# Changing a minibinder against NusG, residue by residue

The target is the transcription antitermination factor NusG from Chitinophaga, or possibly one domain of it. Its site combines an exposed β-strand edge with a neighbouring helix and loop.

Target sequence: MFNEQPLAWYAVYTRAKCEKKVADLLTRKKVEHYYPVKQLVRGRKIVETPLFASYVFVHIPESRSWVVRETENVVNFVYWLEQPAIIPDHEIALIRHFLRDYEEVSVEHFPIQAGRESTSPSGGKIIQLGSSRVKVALNSLGCMLTASIPSREVRVIAGNKTANGHHY

Starting minibinder, 76 residues: DKTIRIVKRVIEIAEKLLEEMSKYLEVSLEEIIIYPPENPDDPYKAEITYIDENGKRYIIDLEITENNEKMRFRVQ

In silico complex, binder last:
């Protein structure tokens, strides 16, 4: 009788700047994985930059951990309490959602902490929605996933005072 | 996905409150922080921060599930 082992997401620590190489090798080994990147403009070029420097995520049964460990440029799995740390599916889904739907996605308080992003001030009577930072804790990864909500404009009718703020 | 639905709901609440506040104040939405619970039955917690033209901050503490929300206002 064939017994199925449950699939789980794990974080894999890689040598610096080898994240894509590891992801490509995992593709050839037919290991399901996720290598989140963001695109930055540098001069005339669009450059892919890892969202989590030195990390790739793998979706495997535990029995396949040796295949991942033997992959060139993999250092090891991320461990919690002497076991490979399992990342809940919803944290992977959040990363995908943020990269798809929001702008200026970054990670804070993960081991690869980056510097602060600048914000753009706005003034006048037109209110911009979505220029704000949203942060969601990724409890299993020990970091905050941070992004800017895409900007939109809302026109506010003449800044008149209204009593008590109640309507209808 | 429950967490994504909650994140979207918190953003929606924050933007609707900004629209209402903007009728009376020059404020902008500065930051939304969302804390998923450790236990799946517990509510999500969020902190929504608004800032006015003078740098004064107005904060809404939100407890939210798929079915319920509670909020508390405070000023820093």
């Amino acid at each position: 009788m064939f017994n199925e082992q449950p699939l789980a997401w794990y974080a894999v620590y890689t040598r610096a700047k080898c994240e894509k190489k590891v992801a490509d090798l995992l593709t050839r080994k037919k290991v399901e994985h996720y290598y989140p990147v963001k695109q930055l403009v540098r001069g005339r070029k669009i450059v892919e930059t890892p969202l989590f420097a030195s990390y790739v995520f793998v979706h495997i049964p535990e029995s396949r951990s040796w295949v991942v460990r033997e992959t060139e440029n993999v250092v090891n799995f991320v461990y919690w309490l002497e076991q490979p740390a399992i990342i809940p599916d919803h944290e992977i889904a959040l990363i995908r959602h943020f990269l798809r739907d929001y702008e200026e996605v970054s990670v804070e308080h993960f081991p690869i902490q980056a510097g602060r992003e600048s914000t753009s001030p706005s003034g006048g009577k037109i209110i911009q929605l979505g220029s704000s930072r949203v942060k969601v804790a990724l409890n299993s990864l020990g970091c905050m996933l941070t992004a800017s909500i895409p900007s939109r404009e809302v026109r506010v009718i003449a800044g008149n005072k209204t009593a008590n703020g109640h309507h209808y | 996905d429950k967490t994504i639905r909650i994140v979207k709901r918190v953003i929606e609440i924050a933007e609707k409150l900004l629209e209402e506040m903007s009728k009376y104040l020059e404020v902008s939405l500065e930051e939304i922080i969302i804390y998923p619970p450790e236990n799946p039955d517990d509510p999500y917690k969020a902190e929504i921060t608004y800032i006015d033209e003078n740098g004064k901050r107005y904060i809404i503490d939100l407890e939210i599930t798929e079915n319920n929300e509670k909020m508390r206002f405070r000023v820093q």

All structures and binding outcomes here are computed predictions, and none has been measured experimentally.

At the start, the binder's first strand pairs with the target's edge, with binder E30, I32 and I34 making backbone hydrogen bonds to target R133, K135 and A137. The binder's first helix lies against target A93, L94, H97, Y102 and I149. Each variant is made from, and compared with, the best design so far, called the template.

## E15Y

The E15Y variant is predicted to bind the target better and becomes the template. In the binder's first helix, glutamate forms a salt bridge with target R152. Tyrosine, in a shifted pose, rests against target I149 and R152 and hydrogen-bonds to the P150 backbone. A ring with a polar tip may suit this partly hydrophobic patch better than a charge does.

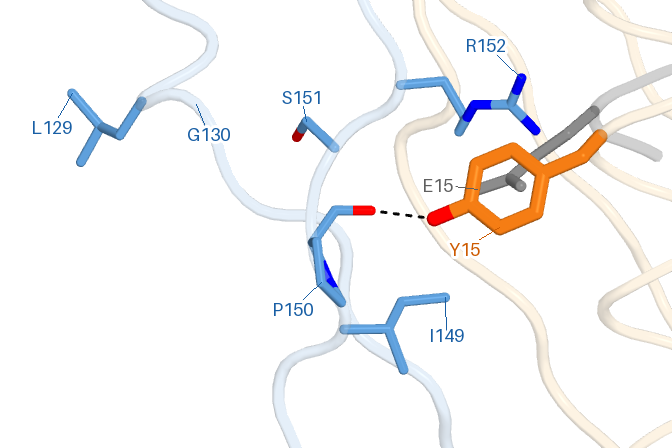
E15Y near target I149, P150 and R152, with the old side chain gray, the new one orange and target residues blue. Here and below, any dashes link polar atoms that lie close in one sampled model; some don't hold up in repeat predictions, and the text doesn't count them.

## Y15W, I32R and P36W

As a result of Y15W, I32R and P36W, much predicted affinity is lost, and the template stays. The variant cannot be placed reliably, so its contacts are unknown. In the template, binder I32 sits against target V134, and binder P36 against target V136 and A137. Charge or bulk may disrupt these nonpolar contacts, but no single change can be blamed.

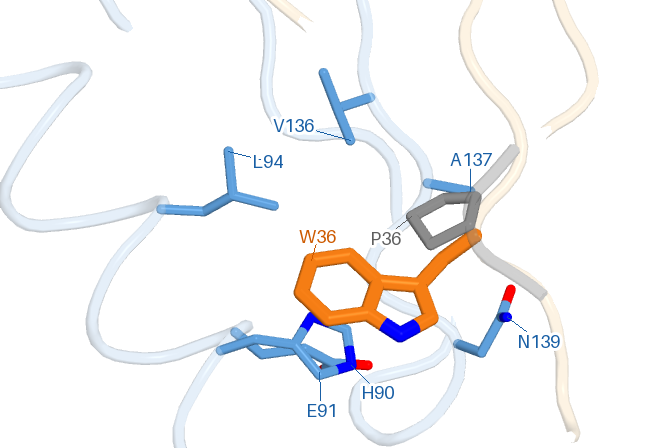
P36W, laid onto the template's pose, near target V136, A137 and N139.

## V27L

With V27L, predicted binding stays about level, so valine is kept. Although the pose shifts, neither side chain at this binder loop position makes lasting contact with the target, which probably explains the indifference.

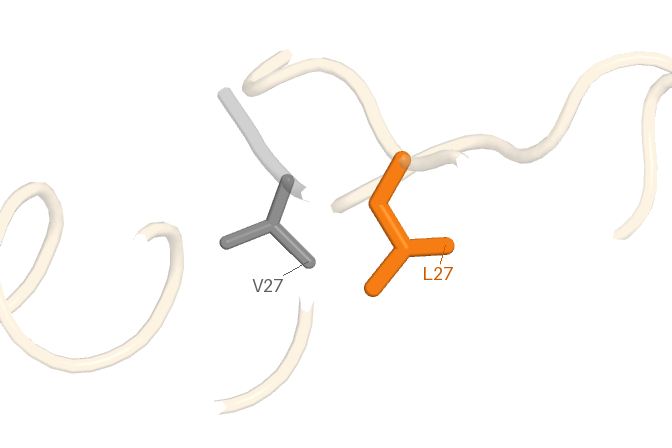
V27L, with no target residue close enough to draw.

## Y15D

With Y15D introduced, modelled affinity falls, and tyrosine stays. The pose shifts, and aspartate forms a salt bridge with target R152 and touches V154, but gives up the I149 contact and the P150 hydrogen bond. Charge pairing again seems a poor substitute for the ring.

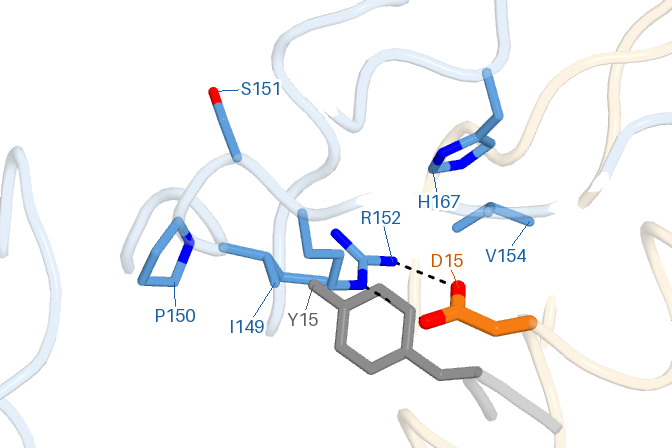
Y15D among target I149, P150, R152 and V154.

## I32N

The I32N variant is predicted to bind far worse and is dropped. Asparagine keeps the backbone pairing with target R133 and K135, still touches V134, and even adds a hydrogen bond to the R133 backbone. However, the pose moves and binder L29 loses its hydrogen bond to target S132. Burying a polar amide against valine probably costs more than the added bond returns.

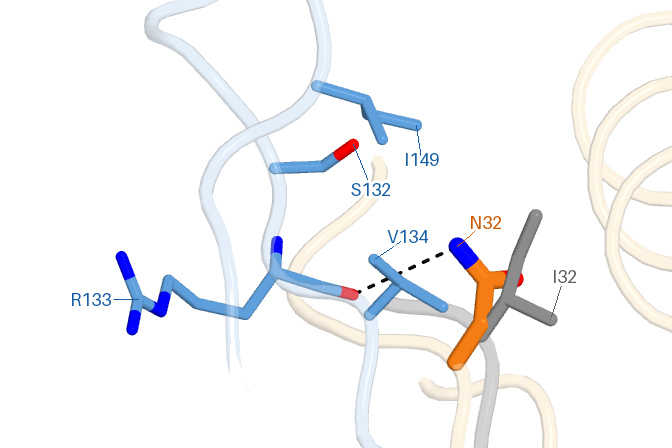
I32N beside target S132, R133 and V134.

## E31H

As a result of E31H, predicted affinity is lost, so glutamate remains. On the binder's pairing strand, E31 forms a salt bridge with target K135. Histidine leans on target R133 instead, and in the shifted pose binder Y15 leaves target R152. Losing the charge pair is a likely cause.

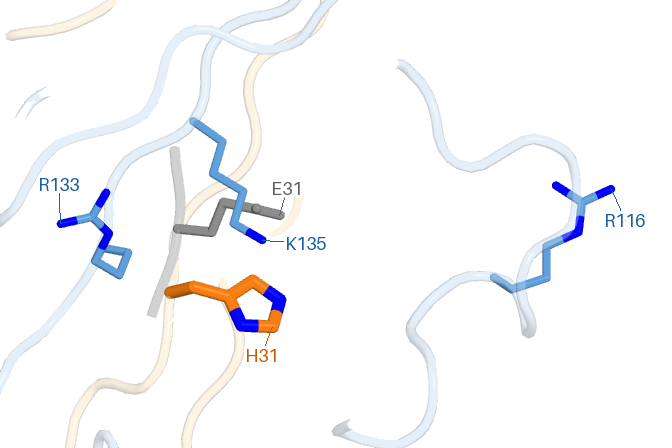
E31H near target R133 and K135.

## T3A, I4V and S22R

With T3A, I4V and S22R, predicted binding goes up, and all three helix changes enter the template. Binder A3 keeps threonine's contact with target L94 and adds H90, while binder V4 keeps target A93 and H97 and adds L94. Binder S22 only grazes target I157, and R22 has no steady partner. The pose shifts, bringing binder K8 back against target H97. Smaller side chains may let the helix settle more snugly, though the three contributions cannot be separated.

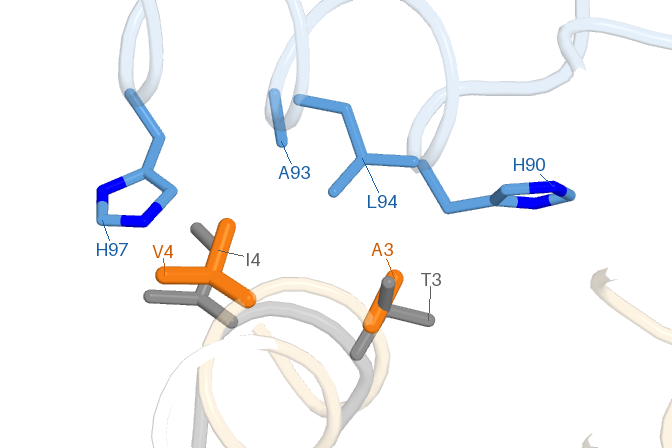
T3A and I4V beside target H90, A93, L94 and H97.

## S28R

With S28R introduced, computed affinity rises, and this variant becomes the template. Serine, on the binder's first strand, scarcely reaches target Q128, whereas arginine lies against I127. Elsewhere, binder Y15 regains its hydrogen bond to the target's P150 backbone, and binder R22 gains one to the R152 backbone. The benefit may come from the longer side chain, from these indirect gains, or both.

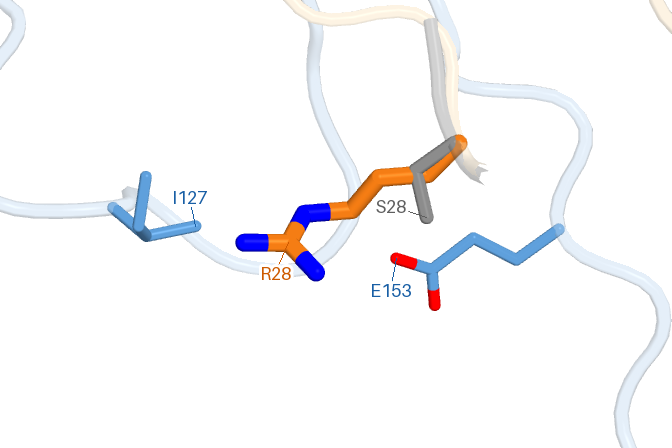
S28R near target I127 and E153, with the previous binder laid onto the new pose.

## D1N

The D1N variant is expected to bind about as well, and the template is unchanged. Both residues touch target A93 from the binder's N terminus, so the negative charge appears to matter little.

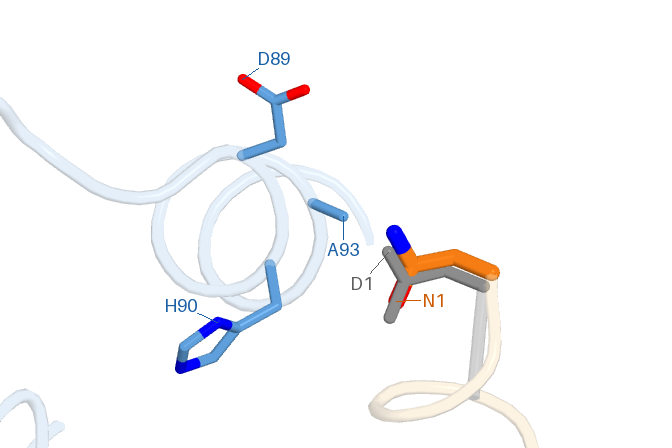
D1N near target D89, H90 and A93.

## R28K

As a result of R28K, predicted affinity is neither clearly gained nor lost, and arginine stays. Lysine gives up the contact with target I127 and only brushes L129. That packing therefore seems dispensable, and either long, basic side chain may serve.

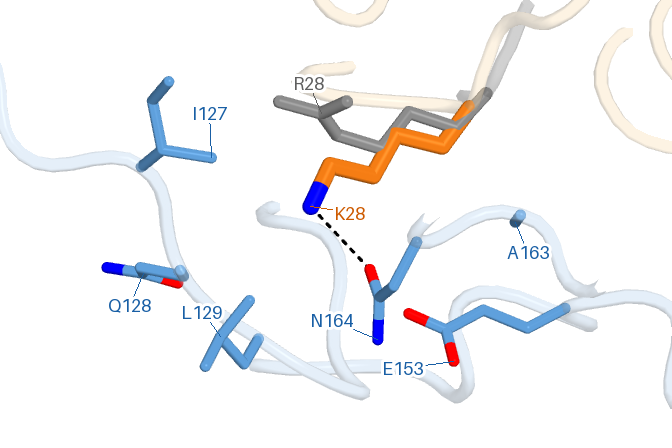
R28K near target I127, L129 and E153.

## P36Y

With P36Y, modelled binding goes down sharply, so proline is kept. In the loop after the binder's pairing strand, proline rests on target V136 and A137, but tyrosine meets H90 instead. In the shifted pose, binder R22 and R28 lose their respective holds on target R152 and I127, and binder K8 approaches the like-charged target R100. Gains elsewhere, including a salt bridge from binder E12 to target R152, do not compensate. Proline's compact, rigid ring probably helps seat the strand.

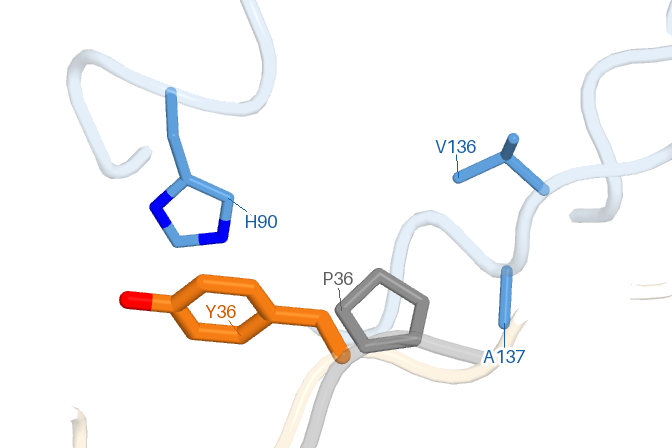
P36Y beside target H90, V136 and A137.

## E31D

With E31D introduced, predicted affinity falls steeply, and glutamate stays. Aspartate has the same charge but is one carbon shorter, and the salt bridge to target K135 gives way to faint contact with R133 and K135. Binder R22 also loses its hydrogen bond, and binder R28 its packing. Together with E31H, this suggests that the position needs both charge and reach.

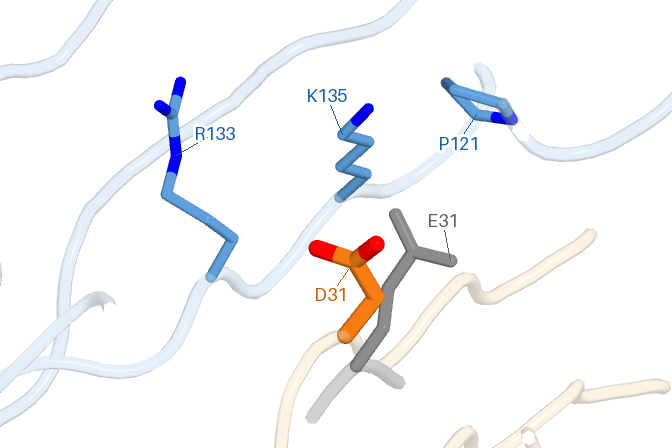
E31D near target R133 and K135.

## V4I, Y15H and E38K

The variant with V4I, Y15H and E38K is predicted to bind worse and is set aside. Binder I4 touches target A93 and H97 just as valine does, and K38 skims target N139 where glutamate has no steady contact. Binder H15 loses tyrosine's contacts with target P150 and R152 and hardly reaches I149. Binder D1, I11 and R22 lose contacts too. Y15H is the likeliest cause, but it is not tested alone.

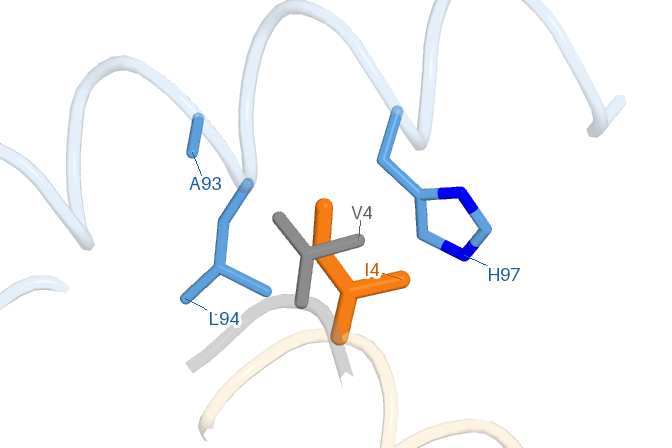
V4I beside target A93, L94 and H97.

## D1L, V4S and I34D

As a result of D1L, V4S and I34D, a great deal of computed affinity is lost, and the template stands. No trustworthy pose emerges. In the template, binder D1 and V4 touch the target helix, while binder I34 pairs with target K135 and A137 and covers V136. A charge against that valine is plausibly costly, although the other changes may contribute.

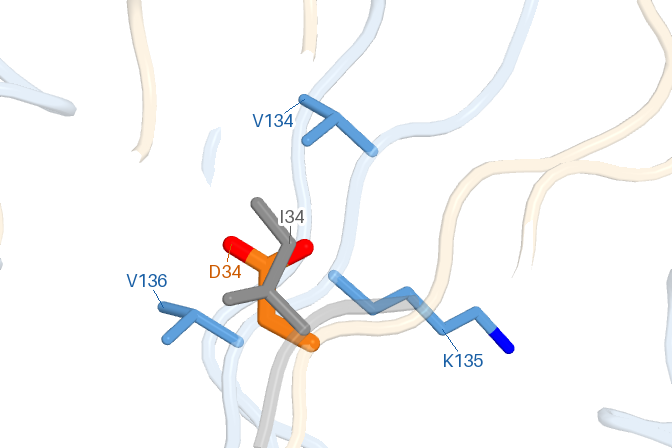
I34D, laid onto the template's pose, near target V134, K135 and V136.

## P36N

With P36N, predicted binding drops a long way, and proline again remains. Asparagine hydrogen-bonds to the target's A137 backbone but loses proline's packing against V136 and A137. The pose shifts, undoing the hydrogen bond of binder R22 and the packing of binder R28. Since a small polar residue suffers as tyrosine does, proline's particular shape seems to matter beyond its size.

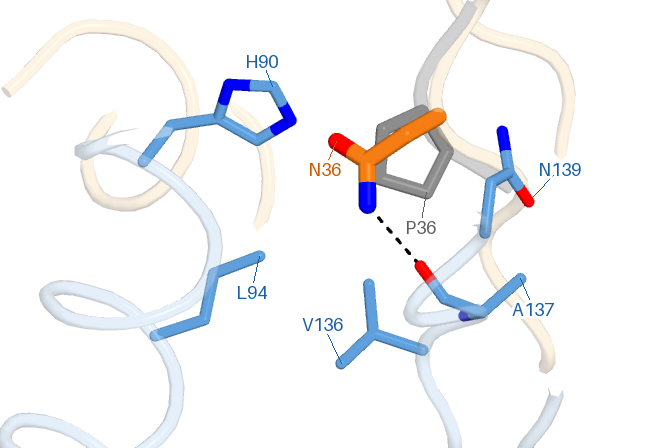
P36N near target V136, A137 and N139, with the template laid onto the new pose.

## Y15E

With Y15E introduced, modelled affinity falls, so tyrosine is retained. The restored glutamate makes only glancing contact with target I149 and does not recover its original salt bridge. Tyrosine's contacts with target P150 and R152 disappear, binder I11 leaves target V134, and binder R22 loses its hydrogen bond. The ring may help position the surrounding helix.

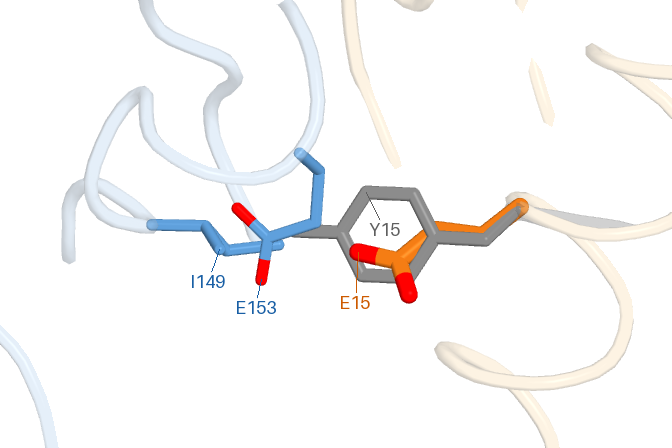
Y15E near target I149 and E153, with the template laid onto the new pose.

## The final design

The best design is the template reached with S28R, which carries T3A, I4V, E15Y, S22R and S28R. It is predicted to bind far better than the start, with a confidently modelled interface.

Final sequence: DKAVRIVKRVIEIAYKLLEEMRKYLEVRLEEIIIYPPENPDDPYKAEITYIDENGKRYIIDLEITENNEKMRFRVQ

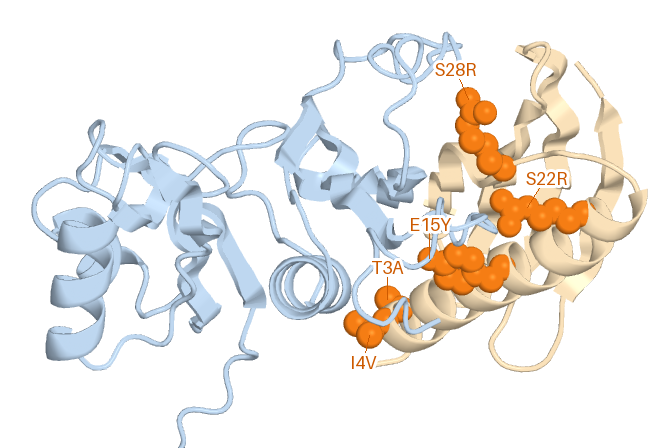
The final complex, with the target pale blue, the binder pale orange and side chains that differ from the start as orange spheres.

## What this target wants from a binder

The predictions favor a strand paired with target R133 through A137. On the binder, they favor hydrophobic I32 and I34 against target V134 and V136, a glutamate at 31 to reach target K135, and proline at 36.

Along the binder's helix, they favor tyrosine at 15, beside target P150 and R152. Small nonpolar residues at 3 and 4 and arginine at 22 are supported as a group. Binder position 28 accepts arginine or lysine, while positions 1 and 27 tolerate the conservative changes tried.

The changes to avoid are polar or charged residues at the strand's hydrophobic positions 32 and 34, a shorter or uncharged side chain at 31, an acid at 15, and replacement of P36. A new hydrogen bond or salt bridge does not rescue predicted binding when it comes at the cost of the packing at 15 or 36.